# Fitting a helical minibinder to peptidyl-prolyl cis-trans isomerase-like 1

This site on peptidyl-prolyl cis-trans isomerase-like 1 posed a mixed chemical problem. Aromatic and aliphatic side chains lay among charged residues and polar loops, so a binder had to cover greasy surface without stranding polar groups away from water.

Target sequence: MATDVAFDTSMGSFTVELYNSHAPKTCKNFATLAQRGYYNNVIFHRIIPNFMVQTGDPTGTGRGGSSIYGEKFEDEIRADLKHTGAGILSMANSGPNTNGSQFFVTLAPTPWLDGKHTIFGRVKSGMRVIQRMGLVKTNGEDRPVDEVKIIRARVVEEGEE

Starting 84-residue minibinder: MSEELIKIVDEKIEKYKKEFEELLREKGPKALDEAKAMFAFDLGRVYAKLSMLTKDKELIEELAKKYEDAIEKVIEEYEKKAKQ

Backbone model:
């Protein structure tokens, strides 16, 4: 069953499509957190141009966020999924089996991340919003100078436009 | 241009080495996986920065390889000492 998650952000809206068959535990975590409002008012705390945009930490520090299963959960690495281009939805981590709530969307191919980060979806619509995020001014810690944030996230019901 | 790009890569190598040493000093050998994960994202910073400064894909790959090789050596030397 494919599940879409819609994001309204301070820079516009985008929707992601989840790979439920490839990463079922990761997708369940992500969709559940979105539905609970866990991602509401969460900043994009790290944006690296030509690489990726990262968010999903309610503390905004880059060191926070928990999963629905506890603080951390195991990777779901699939040999047939690789970071081949822009618009790939993937889990941030701090090493093997350290997934929490943080995720990133790629702005370009990132093959050096293959086998190290769970790929669990892709941008379905609104990629131009993501591309514009990738152009914002950032400080020395890759934090946007002018705040970029998720206003709200929600699971899109089947049959919804 | 090449000299400027090489300097940028060398600066990023030195920054990683400092952060690697600090992380392992603060958290000990258990943080090695975290340090390796930090490398994967720092390699992305190198690609991103070089891509802003040149469209020469082969030069980008050469310089990213230089960074990658240097960081792998840093990690390897630490792992070697940890086994002593």
């Amino acid at each position: 069953m494919a599940t879409d998650v819609a994001f309204d952000t301070s820079m516009g809206s985008f929707t992601v499509e989840l790979y439920n068959s490839h990463a079922p535990k990761t997708c369940k975590n992500f969709a559940t957190l979105a539905q609970r409002g866990y991602y509401n008012n969460v900043i994009f705390h790290r944006i690296i141009p030509n690489f990726m945009v990262q968010t999903g930490d309610p503390t905004g520090t880059g060191r926070g966020g928990s999963s629905i299963y506890g603080e951390k959960f195991e990777d779901e690495i699939r040999a047939d999924l690789k970071h081949t281009g822009a618009g790939i939805l993937s889990m941030a981590n701090s090493g093997p089996n350290t997934n929490g709530s943080q995720f990133f969307v790629t702005l370009a191919p990132t093959p050096w991340l293959d086998g190290k980060h769970t790929i669990f979806g892709r941008v379905k619509s609104g990629m131009r919003v993501i591309q514009r995020m990738g152009l914002v001014k950032t400080n020395g810690e890759d934090r946007p100078v002018d705040e970029v944030k998720i206003i709200r996230a929600r699971v899109v019901e089947e049959g919804e436009e | 241009m090449s000299e400027e790009l090489i300097k940028i890569v060398d600066e990023k190598i030195e920054k990683y080495k400092k952060e690697f040493e600090e992380l392992l000093r603060e958290k000990g050998p258990k943080a090695l996986d975290e340090a390796k994960a930090m490398f994967a994202f720092d390699l992305g910073r190198v690609y991103a920065k070089l891509s802003m400064l040149t469209k020469d894909k082969e030069l980008i790959e050469e310089l990213a390889k230089k960074y990658e090789d240097a960081i792998e050596k840093v990690i390897e030397e630490y792992e070697k000492k940890a086994k002593q």

The binder presented its second helix to the site. Its Phe41 sat against target Phe51, Met52, Phe104, Leu113 and His117. Toward one end, binder Asp33 and Ala37 met target Pro96 and Ser94, respectively. Toward the other, binder Arg45 paired with target Asp142, while binder Tyr47, Ala48 and Met52 rested on target Trp112, Asn50 and Pro49.

All structures and binding effects here came from calculation, not experiment. Each mutant was made from, and compared with, the working design, the best binder predicted up to that point.

## 1. Asp33→Pro/Arg45→Gln

Asp33→Pro/Arg45→Gln was predicted to weaken binding. Arg45 had lain against target Ile48 and formed a salt bridge with Asp142, despite the nearby positive charge of target Arg46. Glutamine kept the packing and removed the like charge, but offered Asp142 only a hydrogen bond. Proline merely brushed the target's Ser94–Pro96 loop, where aspartate had rested on Pro96. Either loss could have mattered.

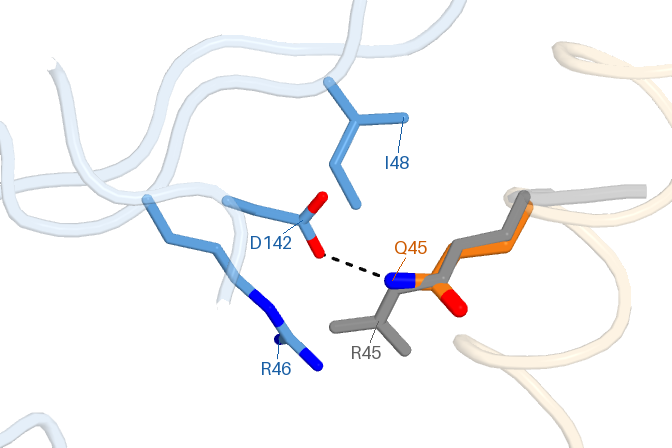
Binder Arg45→Gln beside target Arg46, Ile48 and Asp142, with the old side chain gray, the new one orange and target residues blue. Only one of the repeated predictions is pictured each time, with dashes for its possible hydrogen bonds; the text follows the consensus of the predictions, so the two can differ.

## 2. Arg45→Thr/Ala48→Gln

The calculation strongly disfavored Arg45→Thr/Ala48→Gln and could not place the binder reliably. Threonine could not replace arginine's salt bridge with target Asp142, and glutamine may have been too large where alanine had met target Asn50.

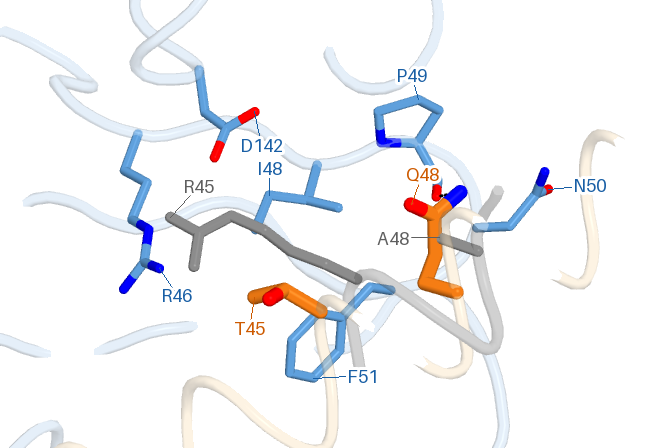
Binder Arg45→Thr/Ala48→Gln with target Arg46, Ile48, Pro49, Asn50, Phe51 and Asp142.

## 3. Lys15→Met/Phe41→Asp

The Lys15→Met/Phe41→Asp mutant was expected to be a far weaker binder. No dependable bound structure emerged. Lys15, in the first helix, had only grazed target Gly140, whereas Phe41 had occupied the target's hydrophobic patch. Burying a carboxylate among nonpolar groups is costly, which made Asp41 the likelier cause.

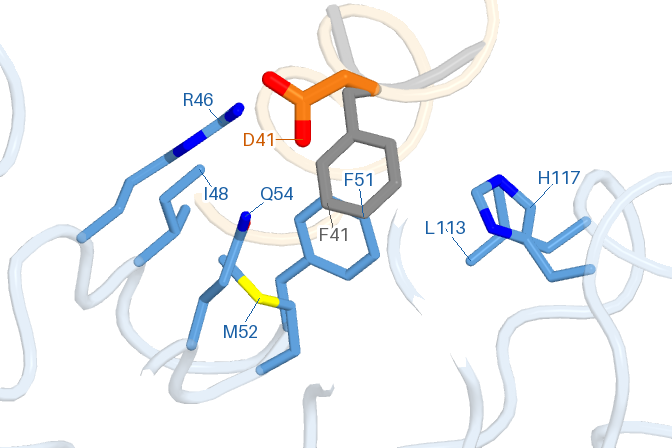
Binder Phe41→Asp laid onto the working design's pose, with target residues including Phe51, Met52, Leu113 and His117.

## 4. Asp33→Lys/Ala48→Val

Asp33→Lys/Ala48→Val was predicted to impair binding severely, leaving the binder's position uncertain. Lysine reversed the charge beside target Pro96, and valine added a branched side chain beside target Asn50. As in mutant 2, position 48 may have lacked room, though neither mutant changed it alone.

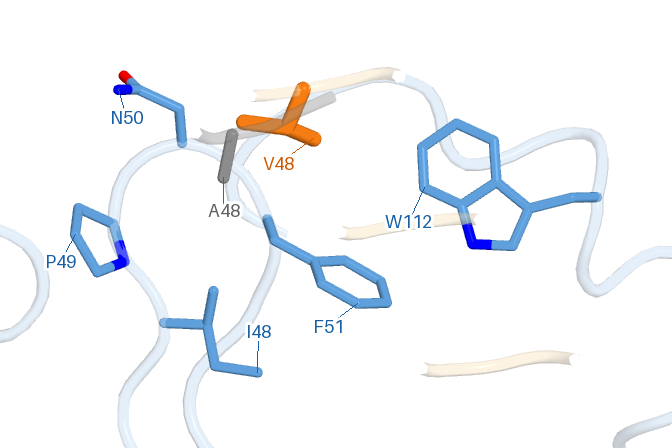
Binder Ala48→Val with target Ile48, Pro49, Asn50, Phe51 and Trp112.

## 5. Ala37→Asn/Arg45→Val

With Ala37→Asn/Arg45→Val, the binder was predicted to bind much more weakly. Its placement was too uncertain to reveal new contacts. Asparagine may have crowded target Ser94, where alanine's methyl group had fitted. Valine removed the charge that paired with target Asp142, and it generally suits helices less well than arginine.

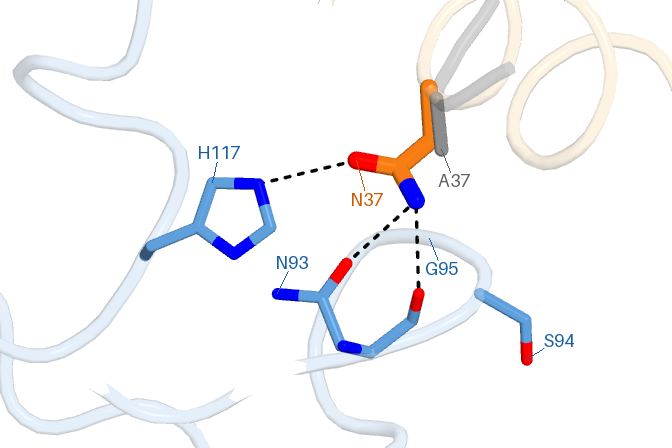
Binder Ala37→Asn near target Asn93, Ser94, Gly95 and His117.

## 6. Glu34→Thr/Leu43→Met

Glu34→Thr/Leu43→Met left predicted binding essentially unchanged and was not kept. Threonine, like glutamate, only skimmed target Ser94. Methionine settled against target Trp112, which leucine had hardly reached, but the pair gained no evident advantage from this closer fit.

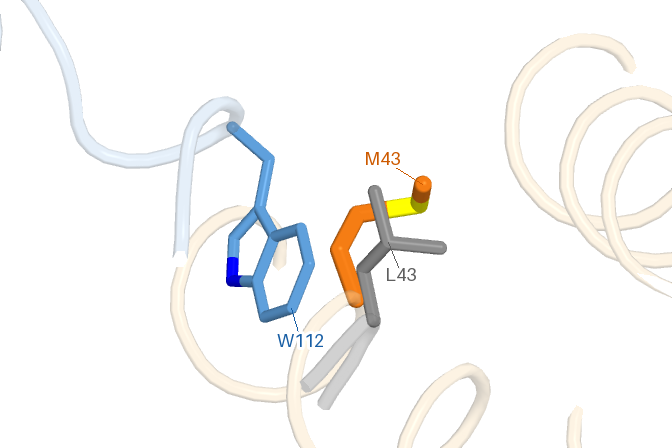
Binder Leu43→Met beside target Trp112.

## 7. Phe41→His/Leu43→Trp

Phe41→His/Leu43→Trp was heavily disfavored by the calculation, which gave no trustworthy complex. Histidine retained a ring, but a smaller, more polar one, probably a poor match for target Phe51, Met52 and Phe104. The bulky tryptophan might also have collided with target Trp112.

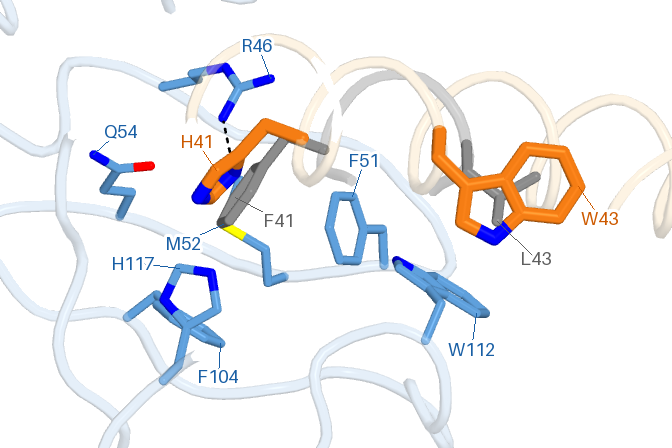
Binder Phe41→His/Leu43→Trp with target residues including Phe51, Met52, Phe104 and Trp112.

## 8. Tyr16→Phe/Asp42→Gly

Tyr16→Phe/Asp42→Gly was predicted to improve binding, and this mutant became the working design. Neither position 16, in the first helix, nor 42, in the second, touched the target steadily before or after, so their contacts did not explain the gain. Removing a hydroxyl and a carboxylate may have altered how the binder's own helices fitted together.

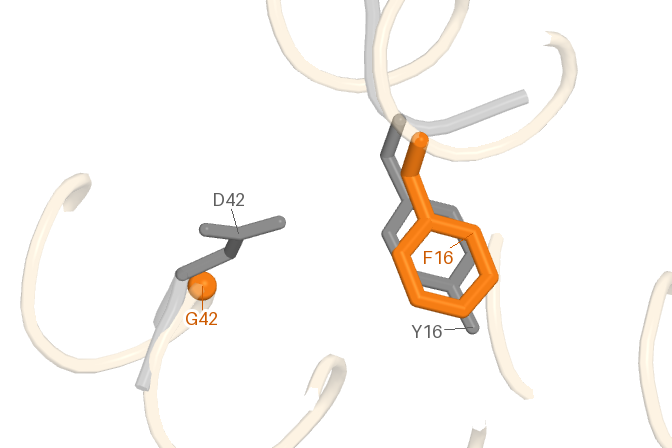
Binder Tyr16→Phe/Asp42→Gly, with no target residue close enough to be drawn.

## 9. Ala37→Tyr/Phe41→Asn

Ala37→Tyr/Phe41→Asn was predicted to weaken binding greatly, and the mutant had no well-defined placement. In the working design, Phe41 lay against target Arg46 as well as the hydrophobic patch. Small, polar asparagine was unlikely to cover that surface, while tyrosine probably needed more space than alanine had beside target Ser94.

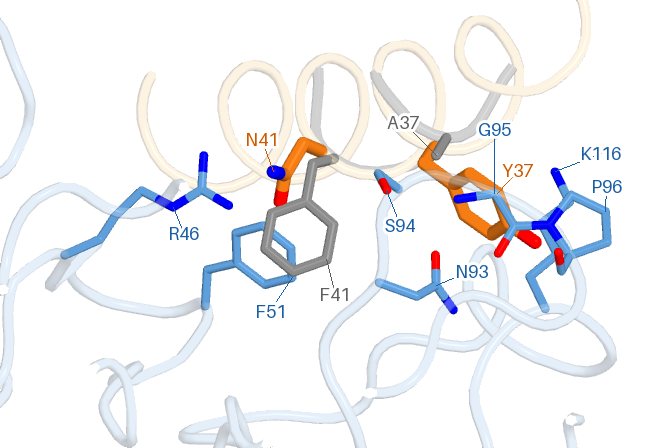
Binder Ala37→Tyr/Phe41→Asn laid onto the working design's pose, with target residues including Arg46, Phe51, Ser94 and Pro96.

## 10. Ala40→Val/Phe41→Met

The Ala40→Val/Phe41→Met mutant was expected to be a much weaker binder. Valine leaned on target Lys116 but lost alanine's backbone hydrogen bond with target Trp112. Methionine still met target Phe51 and Met52, but no longer Arg46, Phe104, Leu113 or His117. Binder Asp33 also lost its packing against target Pro96. Hydrophobicity alone seemed insufficient at position 41, although valine may itself have displaced the helix.

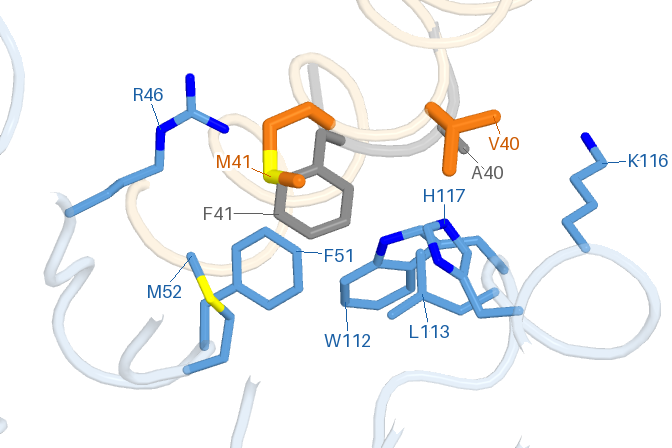
Binder Ala40→Val/Phe41→Met with target residues including Phe51, Met52, Trp112 and Lys116.

## 11. Glu34→Asp/Ala37→Leu

The calculation strongly disfavored Glu34→Asp/Ala37→Leu and found no reliable binding arrangement. Both original residues rested against target Ser94 in the working design. Aspartate shortened one and leucine enlarged the other. Polar, aromatic and aliphatic replacements for Ala37 had now all accompanied large predicted losses, suggesting a size limit, although each came with another edit.

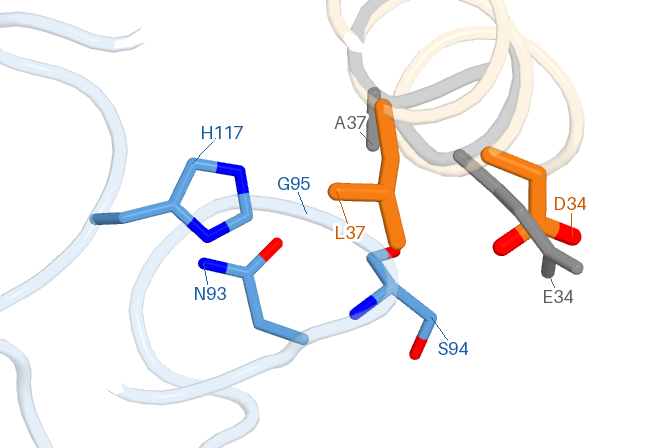
Binder Glu34→Asp/Ala37→Leu laid onto the working design's pose, with target Asn93, Ser94, Gly95 and His117.

## 12. Ala40→Arg/Lys57→Glu

The Ala40→Arg/Lys57→Glu mutant was predicted to bind more tightly, and both edits were carried forward. Arginine preserved the backbone hydrogen bond with target Trp112, added hydrogen bonds to target Asn93 and His117, and lay along Leu113, Lys116 and His117. Binder Phe41 gave up its own contact with that histidine.

Arginine's long hydrocarbon stem and hydrogen-bonding tip plausibly suited this partly polar edge of the site. Position 57, in the third helix, had no stable target contact with either residue, so Arg40 was the likelier contributor, though it was not tested alone.

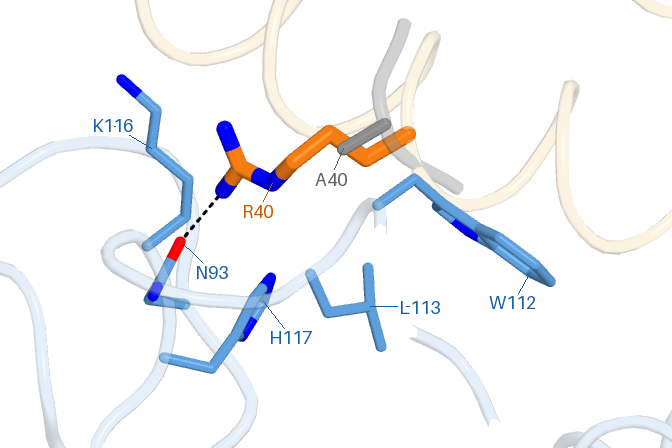
Binder Ala40→Arg with target Asn93, Trp112, Leu113, Lys116 and His117.

## 13. Lys15→Ser/Arg45→Val

Lys15→Ser/Arg45→Val was predicted to impair binding sharply. Neither residue at position 15 engaged the target steadily. Valine still touched target Ile48, but the salt bridge with Asp142 disappeared. Elsewhere, binder Arg40 lost its packing against target Leu113 and His117, while Phe41 regained His117. As in mutant 1, the salt bridge seemed worth more than relief from the like charge of target Arg46.

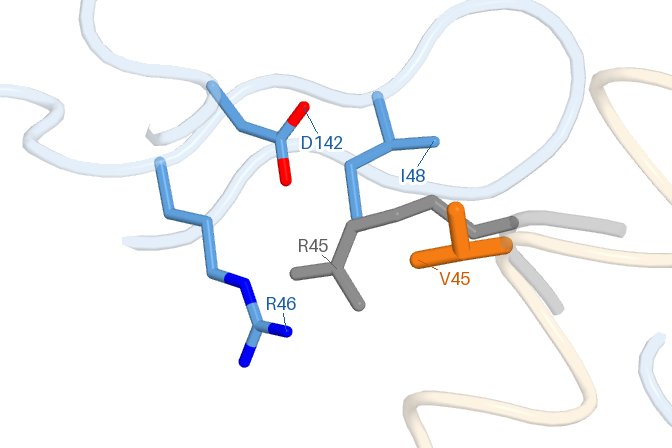
Binder Arg45→Val beside target Arg46, Ile48 and Asp142.

## 14. Arg40→Tyr/Leu43→Ile

With Arg40→Tyr/Leu43→Ile, the binder was predicted to bind far more weakly. Tyrosine retained the backbone hydrogen bond with target Trp112 and contact with Lys116, but lost arginine's hydrogen bonds to Asn93 and His117 and its other packing. Binder Phe41 again met target His117. Isoleucine rested on target Trp112, as leucine did by this stage, which pointed toward position 40 as the main cause.

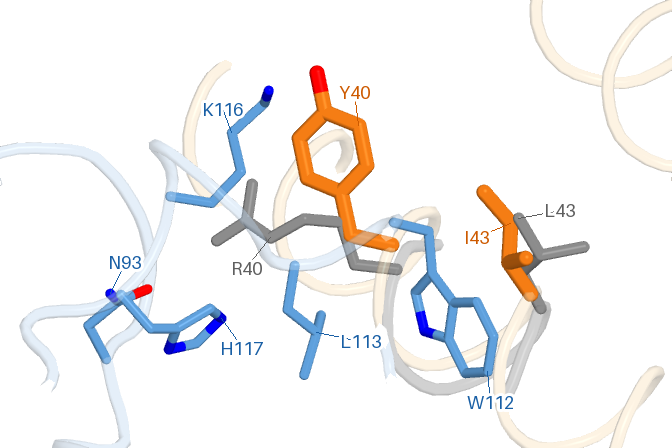
Binder Arg40→Tyr/Leu43→Ile with target Asn93, Trp112, Leu113, Lys116 and His117.

## 15. Lys15→Asn/Arg40→Met

Lys15→Asn/Arg40→Met was strongly disfavored by the calculation. Position 15 still made no lasting target contact. Methionine kept the backbone hydrogen bond and lay against target Trp112 and Lys116, but lost the interactions with Asn93, Leu113 and His117. A long, flexible side chain apparently was not enough without arginine's polar tip.

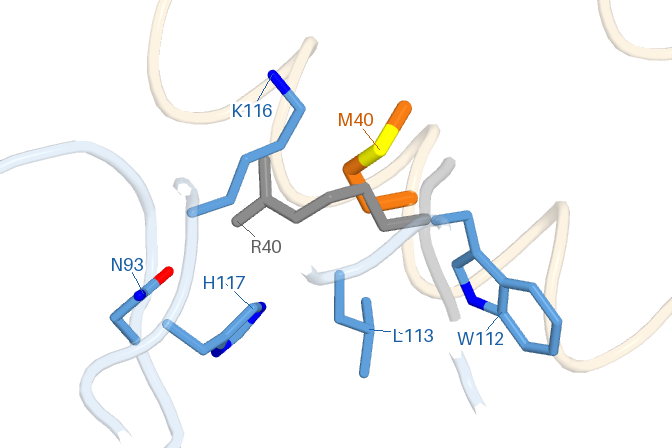
Binder Arg40→Met with target Asn93, Trp112, Leu113, Lys116 and His117.

## 16. Asp33→Ser/Arg40→Ile

Asp33→Ser/Arg40→Ile was predicted to weaken binding greatly. Serine made only glancing contact with the target's Ser94–Pro96 loop. Isoleucine scarcely reached target Trp112, Leu113 and Lys116, and even the backbone hydrogen bond was gone. Valine had also lost that bond in mutant 10, suggesting that branching next to the backbone fitted position 40 poorly.

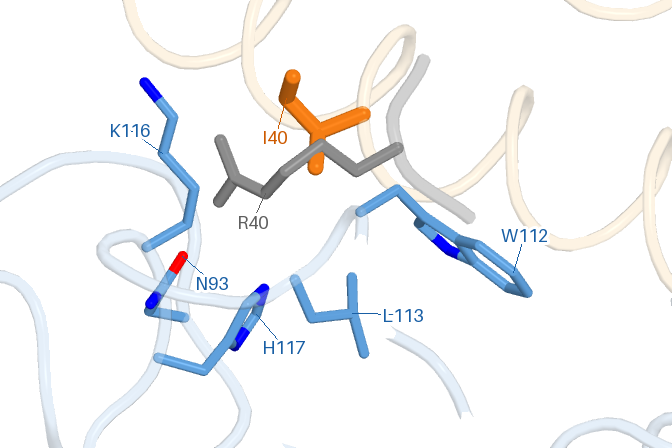
Binder Arg40→Ile with target Asn93, Trp112, Leu113, Lys116 and His117.

## 17. Glu26→Lys/Glu68→Lys

The Glu26→Lys/Glu68→Lys mutant was expected to be a stronger binder and became the working design. These positions, in the first and third helices, had no persistent target contact before or after. The charge reversals might have acted through long-range electrostatics or the binder's own fold, but the contacts offered no explanation.

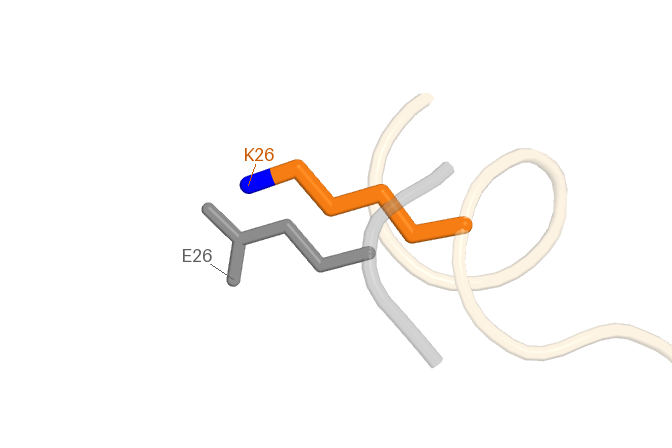
Binder Glu26→Lys, with no target residue near enough to be drawn.

## The final design and what the predictions favored

Mutant 17 was the best overall and was predicted to bind far more tightly than the starting design. It carried Tyr16→Phe/Glu26→Lys/Ala40→Arg/Asp42→Gly/Lys57→Glu/Glu68→Lys, and of these new residues only Arg40 steadily touched the target. Its interface was modelled with confidence.

Final sequence: MSEELIKIVDEKIEKFKKEFEELLRKKGPKALDEAKAMFRFGLGRVYAKLSMLTKDEELIEELAKKYKDAIEKVIEEYEKKAKQ

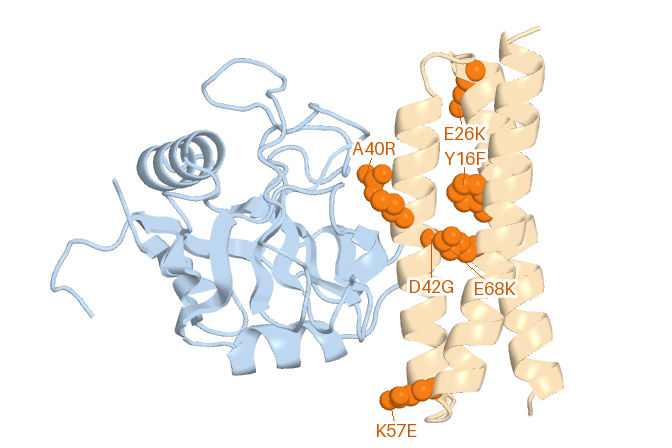
The whole final complex, with the target pale blue, the binder pale orange and side chains that differ from the start as orange spheres.

The predictions favored a helix with an aromatic anchor flanked by arginines. Binder Phe41 covered target Phe51, Met52, Phe104 and Leu113. Binder Arg40 combined packing with hydrogen bonds to target Asn93 and His117, and binder Arg45 supplied a positive partner for target Asp142.

Around this core, the favored designs kept small alanines at positions 37 and 48, against target Ser94 and Asn50. Binder Leu43 and Tyr47 offered nonpolar surface to target Trp112, while binder Asp33, Glu34 and Met52 met the target's loops.

Because edits came in pairs, these preferences remained inferences. The changes to avoid appeared to be polar or flexible replacements for Phe41, loss of either arginine, branching near the backbone at position 40, and extra bulk at positions 37 and 48.